Target, the ferredoxin subunit of a non-heme iron oxygenase from a Chloroflexaceae bacterium: MSPVRVASVADVPEGSAHTVEVNGHTIVIVHAGGAFYALDNTCSHADASLGEGEVDSDEMTIECPLHGSLFSLETGKPRTLPAYEPVATYPVTIENGELFVEYSD

Starting binder, a nanobody numbered sequentially rather than by an antibody scheme: QVQLVESGGALVQPGGSLRLSCAASGFTVRNYPMRWYRQAPGKEREWVAGMQNPTDYPSYEDSVKGRFTISRDDARNTVYLQMNSLKPEDTAVYYCNVRLGESYWGQGTQVTVSS

Folding the sequences together gives this model.
Amino acid sequence: MSPVRVASVADVPEGSAHTVEVNGHTIVIVHAGGAFYALDNTCSHADASLGEGEVDSDEMTIECPLHGSLFSLETGKPRTLPAYEPVATYPVTIENGELFVEYSD
Amino acid sequence: QVQLVESGGALVQPGGSLRLSCAASGFTVRNYPMRWYRQAPGKEREWVAGMQNPTDYPSYEDSVKGRFTISRDDARNTVYLQMNSLKPEDTAVYYCNVRLGESYWGQGTQVTVSS
Repeated sequence: MSPVRVASVADVPEGSAHTVEVNGHTIVIVHAGGAFYALDNTCSHADASLGEGEVDSDEMTIECPLHGSLFSLETGKPRTLPAYEPVATYPVTIENGELFVEYSD
Repeated sequence: QVQLVESGGALVQPGGSLRLSCAASGFTVRNYPMRWYRQAPGKEREWVAGMQNPTDYPSYEDSVKGRFTISRDDARNTVYLQMNSLKPEDTAVYYCNVRLGESYWGQGTQVTVSS
């Protein structure tokens, strides 16, 4: 598995989320509390884009915009209903101001 | 047991410098994002600086950018916050933070910037 370049650091300011496609799969990159996270973009409860949700840099969550479930940026686990299944997370690394995700099928 | 112990807070004059330390035990700081927050009297706690690990990429809240530097010493399992050009607005209790499923906080260290 090789890291895939997904964005520049400048594309994802603190407190924001940025969606990218990796091999036909949509991932959201989130910059929160000085760290970058990568998650599957589709909410596990509903067909909604987490990349359109609100980032909470204090609690390290992203909110599904359709039903309000809060997902942990670190683990992908929902902290609130109605979602009860996690979304996948992926390691993020930084090289020369560029973001890389360790994605595997 | 996860433990964070902040130190280095002091009373300093405007324009002065301080280095805060956050000694960690129960986990390896290199393996987790590490963060500094601060809380001024009567205000909500706010994020100040963070370090993406293990790549050690730093990020800063706009009001401290260029003045504060976060760093890491893996041999001592310690994170630092170097604070230069201190202003009265920087007066706060400073907290170190890590998330390991849940947030863990130290007890904080007081920084007071006053004439």

The target site comprises helical Val9, strand residues His31, Ala35 to Tyr37 and Val92 to Ile94, and loop residues Glu14, Gly33, Gly34, Ser57, Asp58, Met60, Glu74 and Thr75.

All structures and binding effects here come from computation, not measurement. Each mutant changes the best binder so far, called the reference. The starting binder, our first reference, has no reliable pose.

## Mutant 1

Problem: Are Arg35 to Leu (CDR1) and Ser59 to Thr (CDR2) predicted to disrupt association with the target?

Solution: Yes, predicted association suffers. A charge is lost and a small polar residue gains a branch, but neither binder docks reliably, so contacts cannot explain the result.

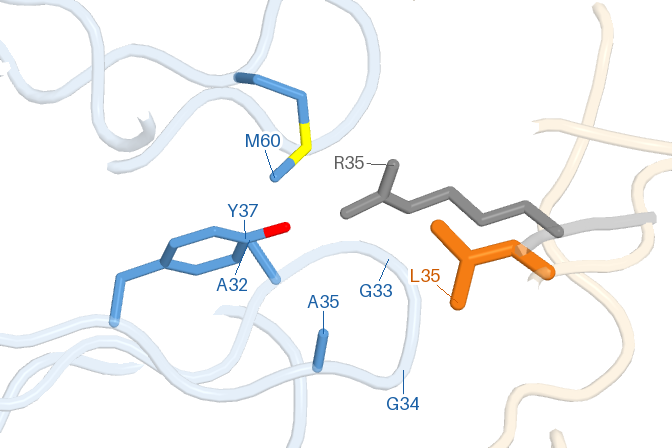
Binder Arg35 to Leu with target Gly33, Tyr37 and Met60, showing the old side chain gray, the new orange and the target blue. Each close-up shows one of several predicted models, with close polar atoms joined by dashes; a bond that most other predictions lack is treated as absent in the text.

## Mutant 2

Problem: Do the CDR2 changes Gly50 to Leu, Thr55 to Arg, Tyr57 to Arg and Ser59 to Ile make the modelled binder stickier?

Solution: No, it is modelled as less sticky. The loop gains bulk and positive charge, with still no dependable pose to interpret.

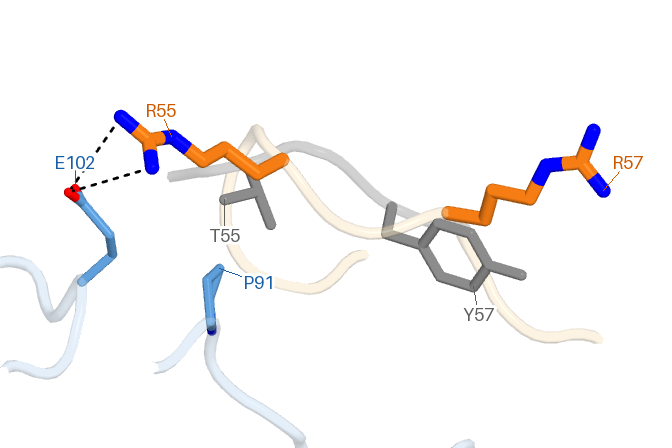
Binder Thr55 to Arg and Tyr57 to Arg with target Pro91 and Glu102, the old binder overlaid on the new pose.

## Mutant 3

Problem: What is your estimate for binding with Gly50 to Pro, Thr55 to Val, Ser59 to Gly and, in CDR3, Arg99 to Phe?

Solution: It weakens, by this estimate. Proline and glycine alter backbone freedom, but docking stays uncertain and no single change can be blamed.

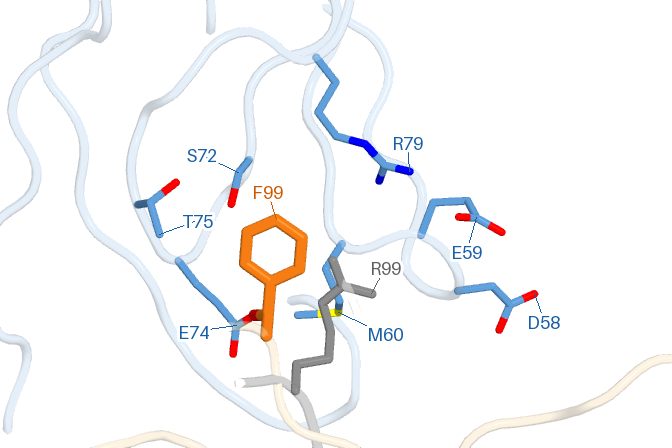
Binder Arg99 to Phe with target Met60, Glu74 and Thr75.

## Mutant 4

Problem: Could you tell me whether Pro33 to Val, Arg35 to Val, Gln52 to Trp and Thr55 to Phe improve predicted affinity?

Solution: No, predicted affinity drops. Making CDR1 and CDR2 more hydrophobic in this way yields no trustworthy interface.

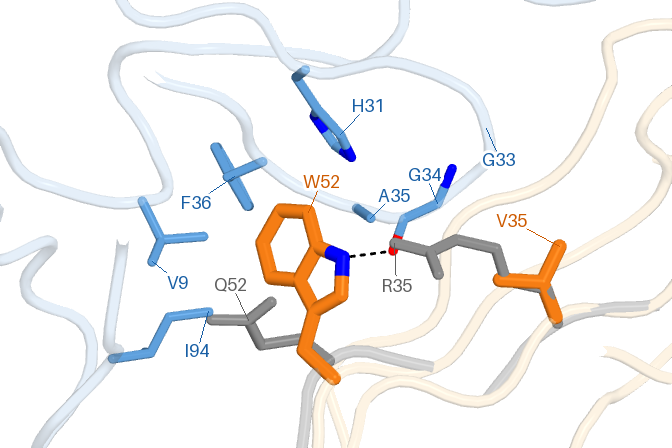
Binder Gln52 to Trp and Arg35 to Val with target Gly34, Phe36 and Ile94, the old binder overlaid on the new pose.

## Mutant 5

Problem: Are Arg30 to Tyr (CDR1) and Arg99 to Thr expected to disrupt association?

Solution: No, they are expected to promote it. A credible pose appears, with binder Thr99 lying against target Glu74 and hydrogen bonding to it. Binder Tyr30 makes no lasting contact. The shorter residue at 99 may fit better, though either change could be responsible. Both enter the reference.

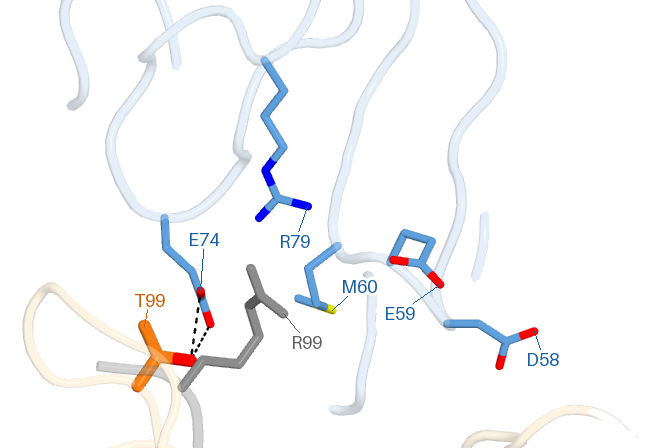
Binder Arg99 to Thr with target Asp58, Met60 and Glu74.

## Mutant 6

Problem: Do Tyr57 to Phe and Thr99 to Phe make the modelled binder stickier?

Solution: Yes, it is modelled as much stickier. Binder Phe57 keeps tyrosine's contacts with target Val9, Phe36 and Ile94, a hydrophobic patch that plausibly prefers a ring without a hydroxyl. Binder Phe99 gives up the hydrogen bond but rests against both target Glu74 and Thr75. Their separate contributions are unknown, and both are kept.

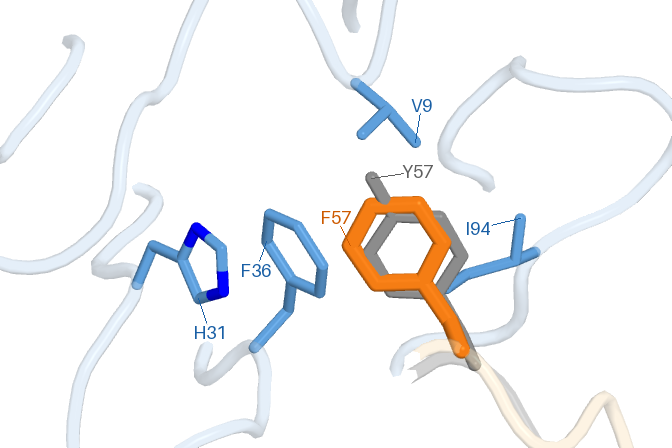
Binder Tyr57 to Phe with target Val9, Phe36 and Ile94.

## Mutant 7

Problem: How would you estimate binding responds to Arg35 to Asn and Ser103 to Asp (CDR3)?

Solution: It weakens greatly, by this estimate, and the pose becomes unreliable. In the reference, binder Arg35 forms a salt bridge with target Glu74, hydrogen bonds to target Tyr37 and the Gly33 backbone, and lies against Gly33 and Met60. Asparagine lacks that reach and charge. Binder Ser103 only grazes target Glu74, though aspartate there could add repulsion.

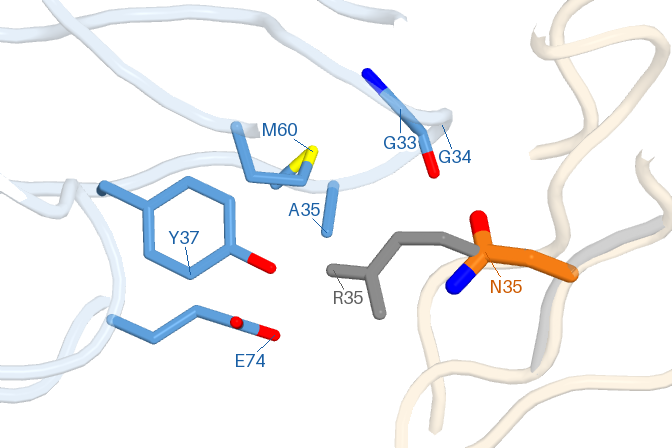
Binder Arg35 to Asn with target Tyr37, Met60 and Glu74, overlaid on the reference pose.

## Mutant 8

Problem: Would you kindly say whether Asn53 to Pro, Pro54 to Gly, Thr55 to Ser and Ser103 to Asp improve predicted affinity?

Solution: Yes, predicted affinity improves. Binder Pro53 now brushes target Ala35, position 54 still lacks steady contact, and Ser55 touches target Ile94 more lightly than threonine does. Binder Gln52 gains a hydrogen bond to the target's Val92 backbone, perhaps because CDR2 is reshaped.

The gain comes despite binder Pro33 leaving target Ala35, binder Arg35 losing its bond to target Gly33, and Asp103 sitting near the like-charged target Glu74. Asp103 is thus tolerable here, which suggests Asn35 as the main problem in mutant 7. All four changes carry forward.

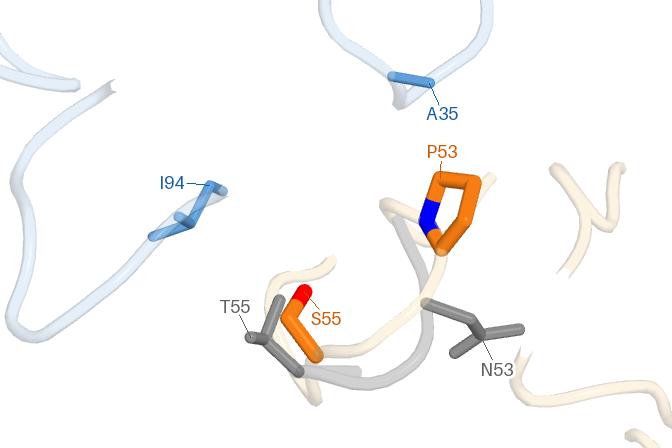
Binder Thr55 to Ser and Asn53 to Pro with target Ala35 and Ile94.

## Mutant 9

Problem: Are Arg35 to Thr and Met51 to Tyr (CDR2) predicted to disrupt association?

Solution: Yes, the prediction is severe disruption, with no settled pose. Threonine cannot replace binder Arg35's salt bridge to target Glu74. Binder Met51 only skims target Gly34 and Ala35, so the arginine is the likelier loss.

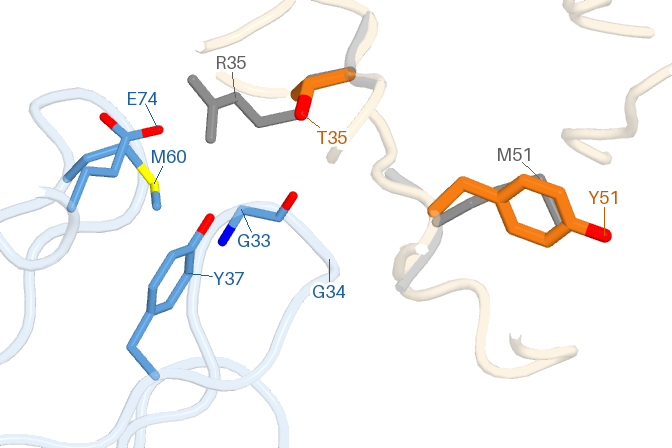
Binder Arg35 to Thr and Met51 to Tyr with target Gly34, Tyr37 and Glu74, overlaid on the reference pose.

## Mutant 10

Problem: Do Gly50 to Phe and Ser59 to Ala make the modelled binder stickier?

Solution: No, it is modelled as far less sticky, and docking turns uncertain. Binder Gly50 lightly touches target Gly33 and Gly34, where a ring may not fit. Binder Ser59 lies against target Gly34 and hydrogen bonds to His31, using a hydroxyl that alanine lacks.

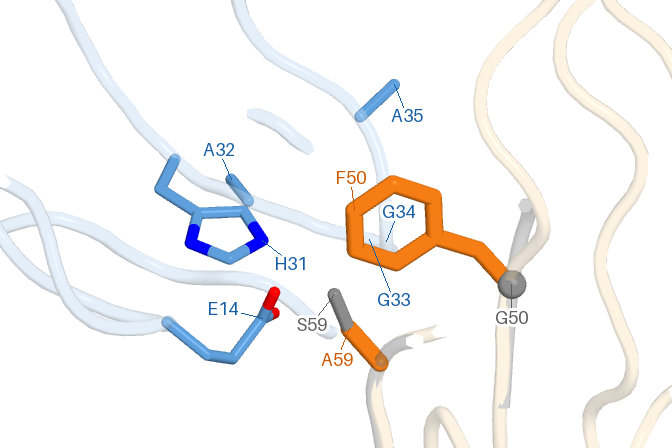
Binder Gly50 to Phe and Ser59 to Ala with target His31, Gly33 and Gly34, overlaid on the reference pose.

## Mutant 11

Problem: What is your best estimate for binding with Arg35 to Tyr and Met51 to Ser?

Solution: It weakens sharply, by this estimate, leaving no dependable pose. Tyrosine can hydrogen bond but offers target Glu74 no opposite charge. Both larger and smaller residues at binder position 51 now lose alongside an Arg35 replacement, pointing to the shared missing arginine.

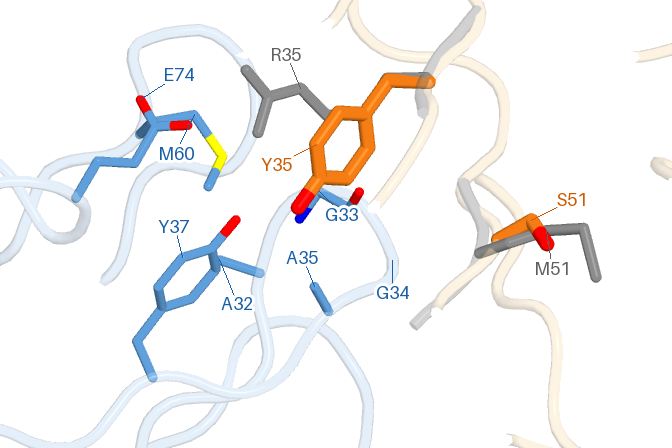
Binder Arg35 to Tyr and Met51 to Ser with target Gly34, Tyr37 and Glu74, overlaid on the reference pose.

## Mutant 12

Problem: May I ask whether Ser59 to Ile and Phe99 to Ile improve predicted affinity?

Solution: No, predicted affinity drops steeply and the pose is in doubt. Binder Ile59 cannot keep serine's hydrogen bond to target His31, and branched Ile99 may cover target Glu74 and Thr75 less well than a flat ring.

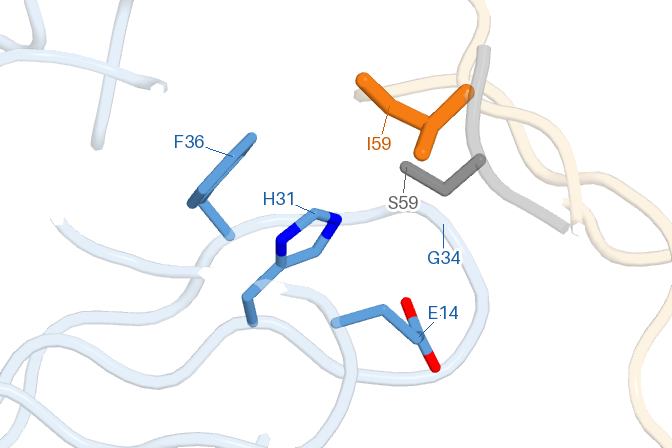
Binder Ser59 to Ile with target Glu14, His31 and Gly34.

## Mutant 13

Problem: Are Gly50 to Leu and Asp103 to Ser expected to disrupt association?

Solution: Yes, heavy disruption is expected, without a credible pose. Serine removes a like charge beside target Glu74 and is present in earlier references that dock. Suspicion therefore falls on binder Leu50 crowding target Gly33 and Gly34.

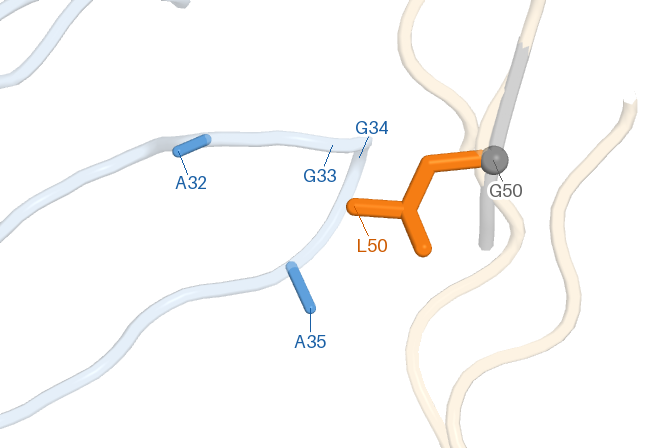
Binder Gly50 to Leu with target Gly33 and Gly34, overlaid on the reference pose.

## Mutant 14

Problem: Do Arg35 to Phe and Ser59 to Lys make the modelled binder stickier?

Solution: No, it is modelled as much less sticky and no longer docks reliably. Phenylalanine cannot make arginine's polar links to target Tyr37 and Glu74, while lysine may be too long for serine's place by target His31.

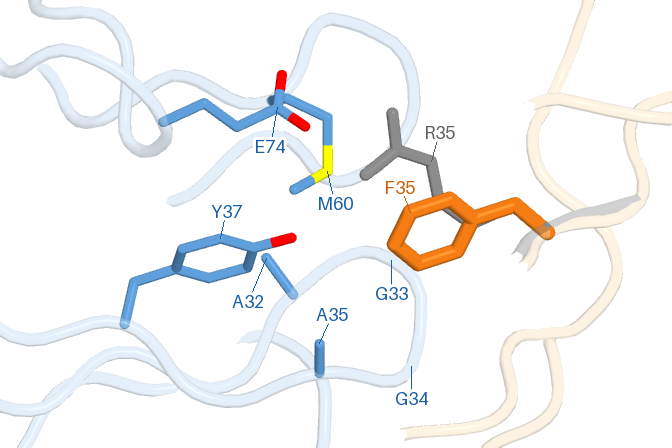
Binder Arg35 to Phe with target Tyr37, Met60 and Glu74, overlaid on the reference pose.

## Mutant 15

Problem: Could you estimate binding with Arg35 to Ile, Gln52 to Phe, Phe57 to Leu and Phe99 to Arg?

Solution: It weakens greatly, by this estimate, with no clear pose. Binder Gln52 rests on target Ala35 and Ile94, pairs backbones with Gly34, and hydrogen bonds to the Phe36 and Val92 backbones. Phenylalanine has no polar side chain for such bonding. The Arg35 salt bridge and the rings at 57 and 99 also go, so blame cannot be apportioned.

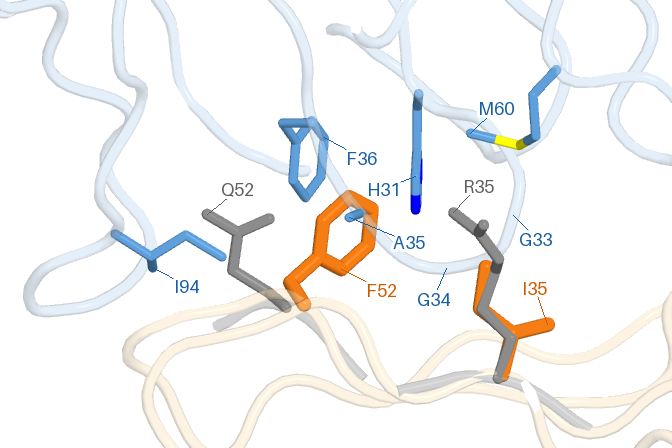
Binder Gln52 to Phe and Arg35 to Ile with target Phe36, Met60 and Ile94, overlaid on the reference pose.

## Mutant 16

Problem: I'd be obliged to know whether Pro53 to Asp and Asp103 to Ser improve predicted affinity.

Solution: No, predicted affinity drops. Binder Asp53 loses proline's light touch on target Ala35, and Ser103 merely grazes target Glu74. Binder Pro33 regains target Ala35, but Gln52 loses its bond to target Val92. This partly reverses mutant 8, suggesting that Pro53 helps position Gln52, though neither change is tested alone.

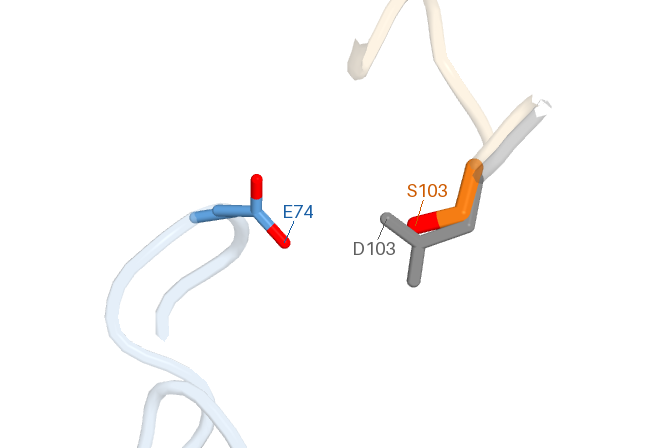
Binder Asp103 to Ser with target Glu74.

## The resulting binder

Mutant 8 is best overall, with a confidently modelled interface and predicted binding far better than the start. It carries Tyr30, Pro53, Gly54, Ser55, Phe57, Phe99 and Asp103.

Final sequence: QVQLVESGGALVQPGGSLRLSCAASGFTVYNYPMRWYRQAPGKEREWVAGMQPGSDFPSYEDSVKGRFTISRDDARNTVYLQMNSLKPEDTAVYYCNVFLGEDYWGQGTQVTVSS

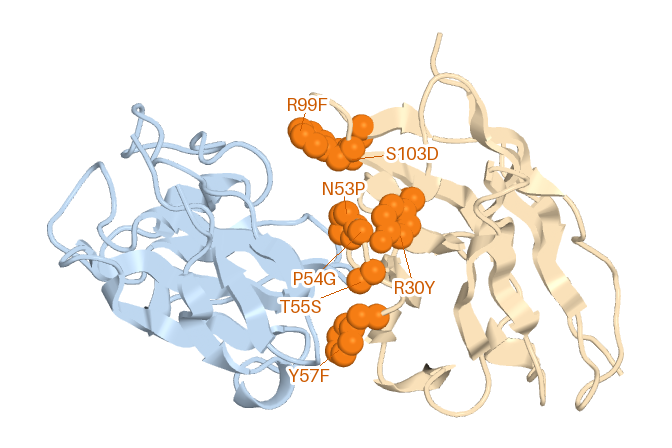
The final complex, target pale blue and binder pale orange, with side chains that differ from the start as orange spheres.

## What this target wants

The predictions favor a long, positive Arg35 on the binder, reaching target Glu74 and Tyr37. They favor the amide of Gln52 against the target backbone, perhaps positioned by Pro53, and the small hydroxyl of Ser59 beside target His31. Aromatic rings suit binder position 57, on target Val9, Phe36 and Ile94, and position 99, on Glu74 and Thr75.

Two binder framework residues, never varied, complete the interface. Tyr37 hydrogen bonds to the target's Ser57 backbone and rests on Asp58. Trp47 covers target Glu14, Gly33, Gly34 and Ser57, and hydrogen bonds to Gly33 and Asp58.

The predictions argue against adding bulk at binder Gly50 or replacing Arg35, Gln52 or Ser59: every mutant that does so fares worse. Since changes always come in groups, each of these preferences remains an inference.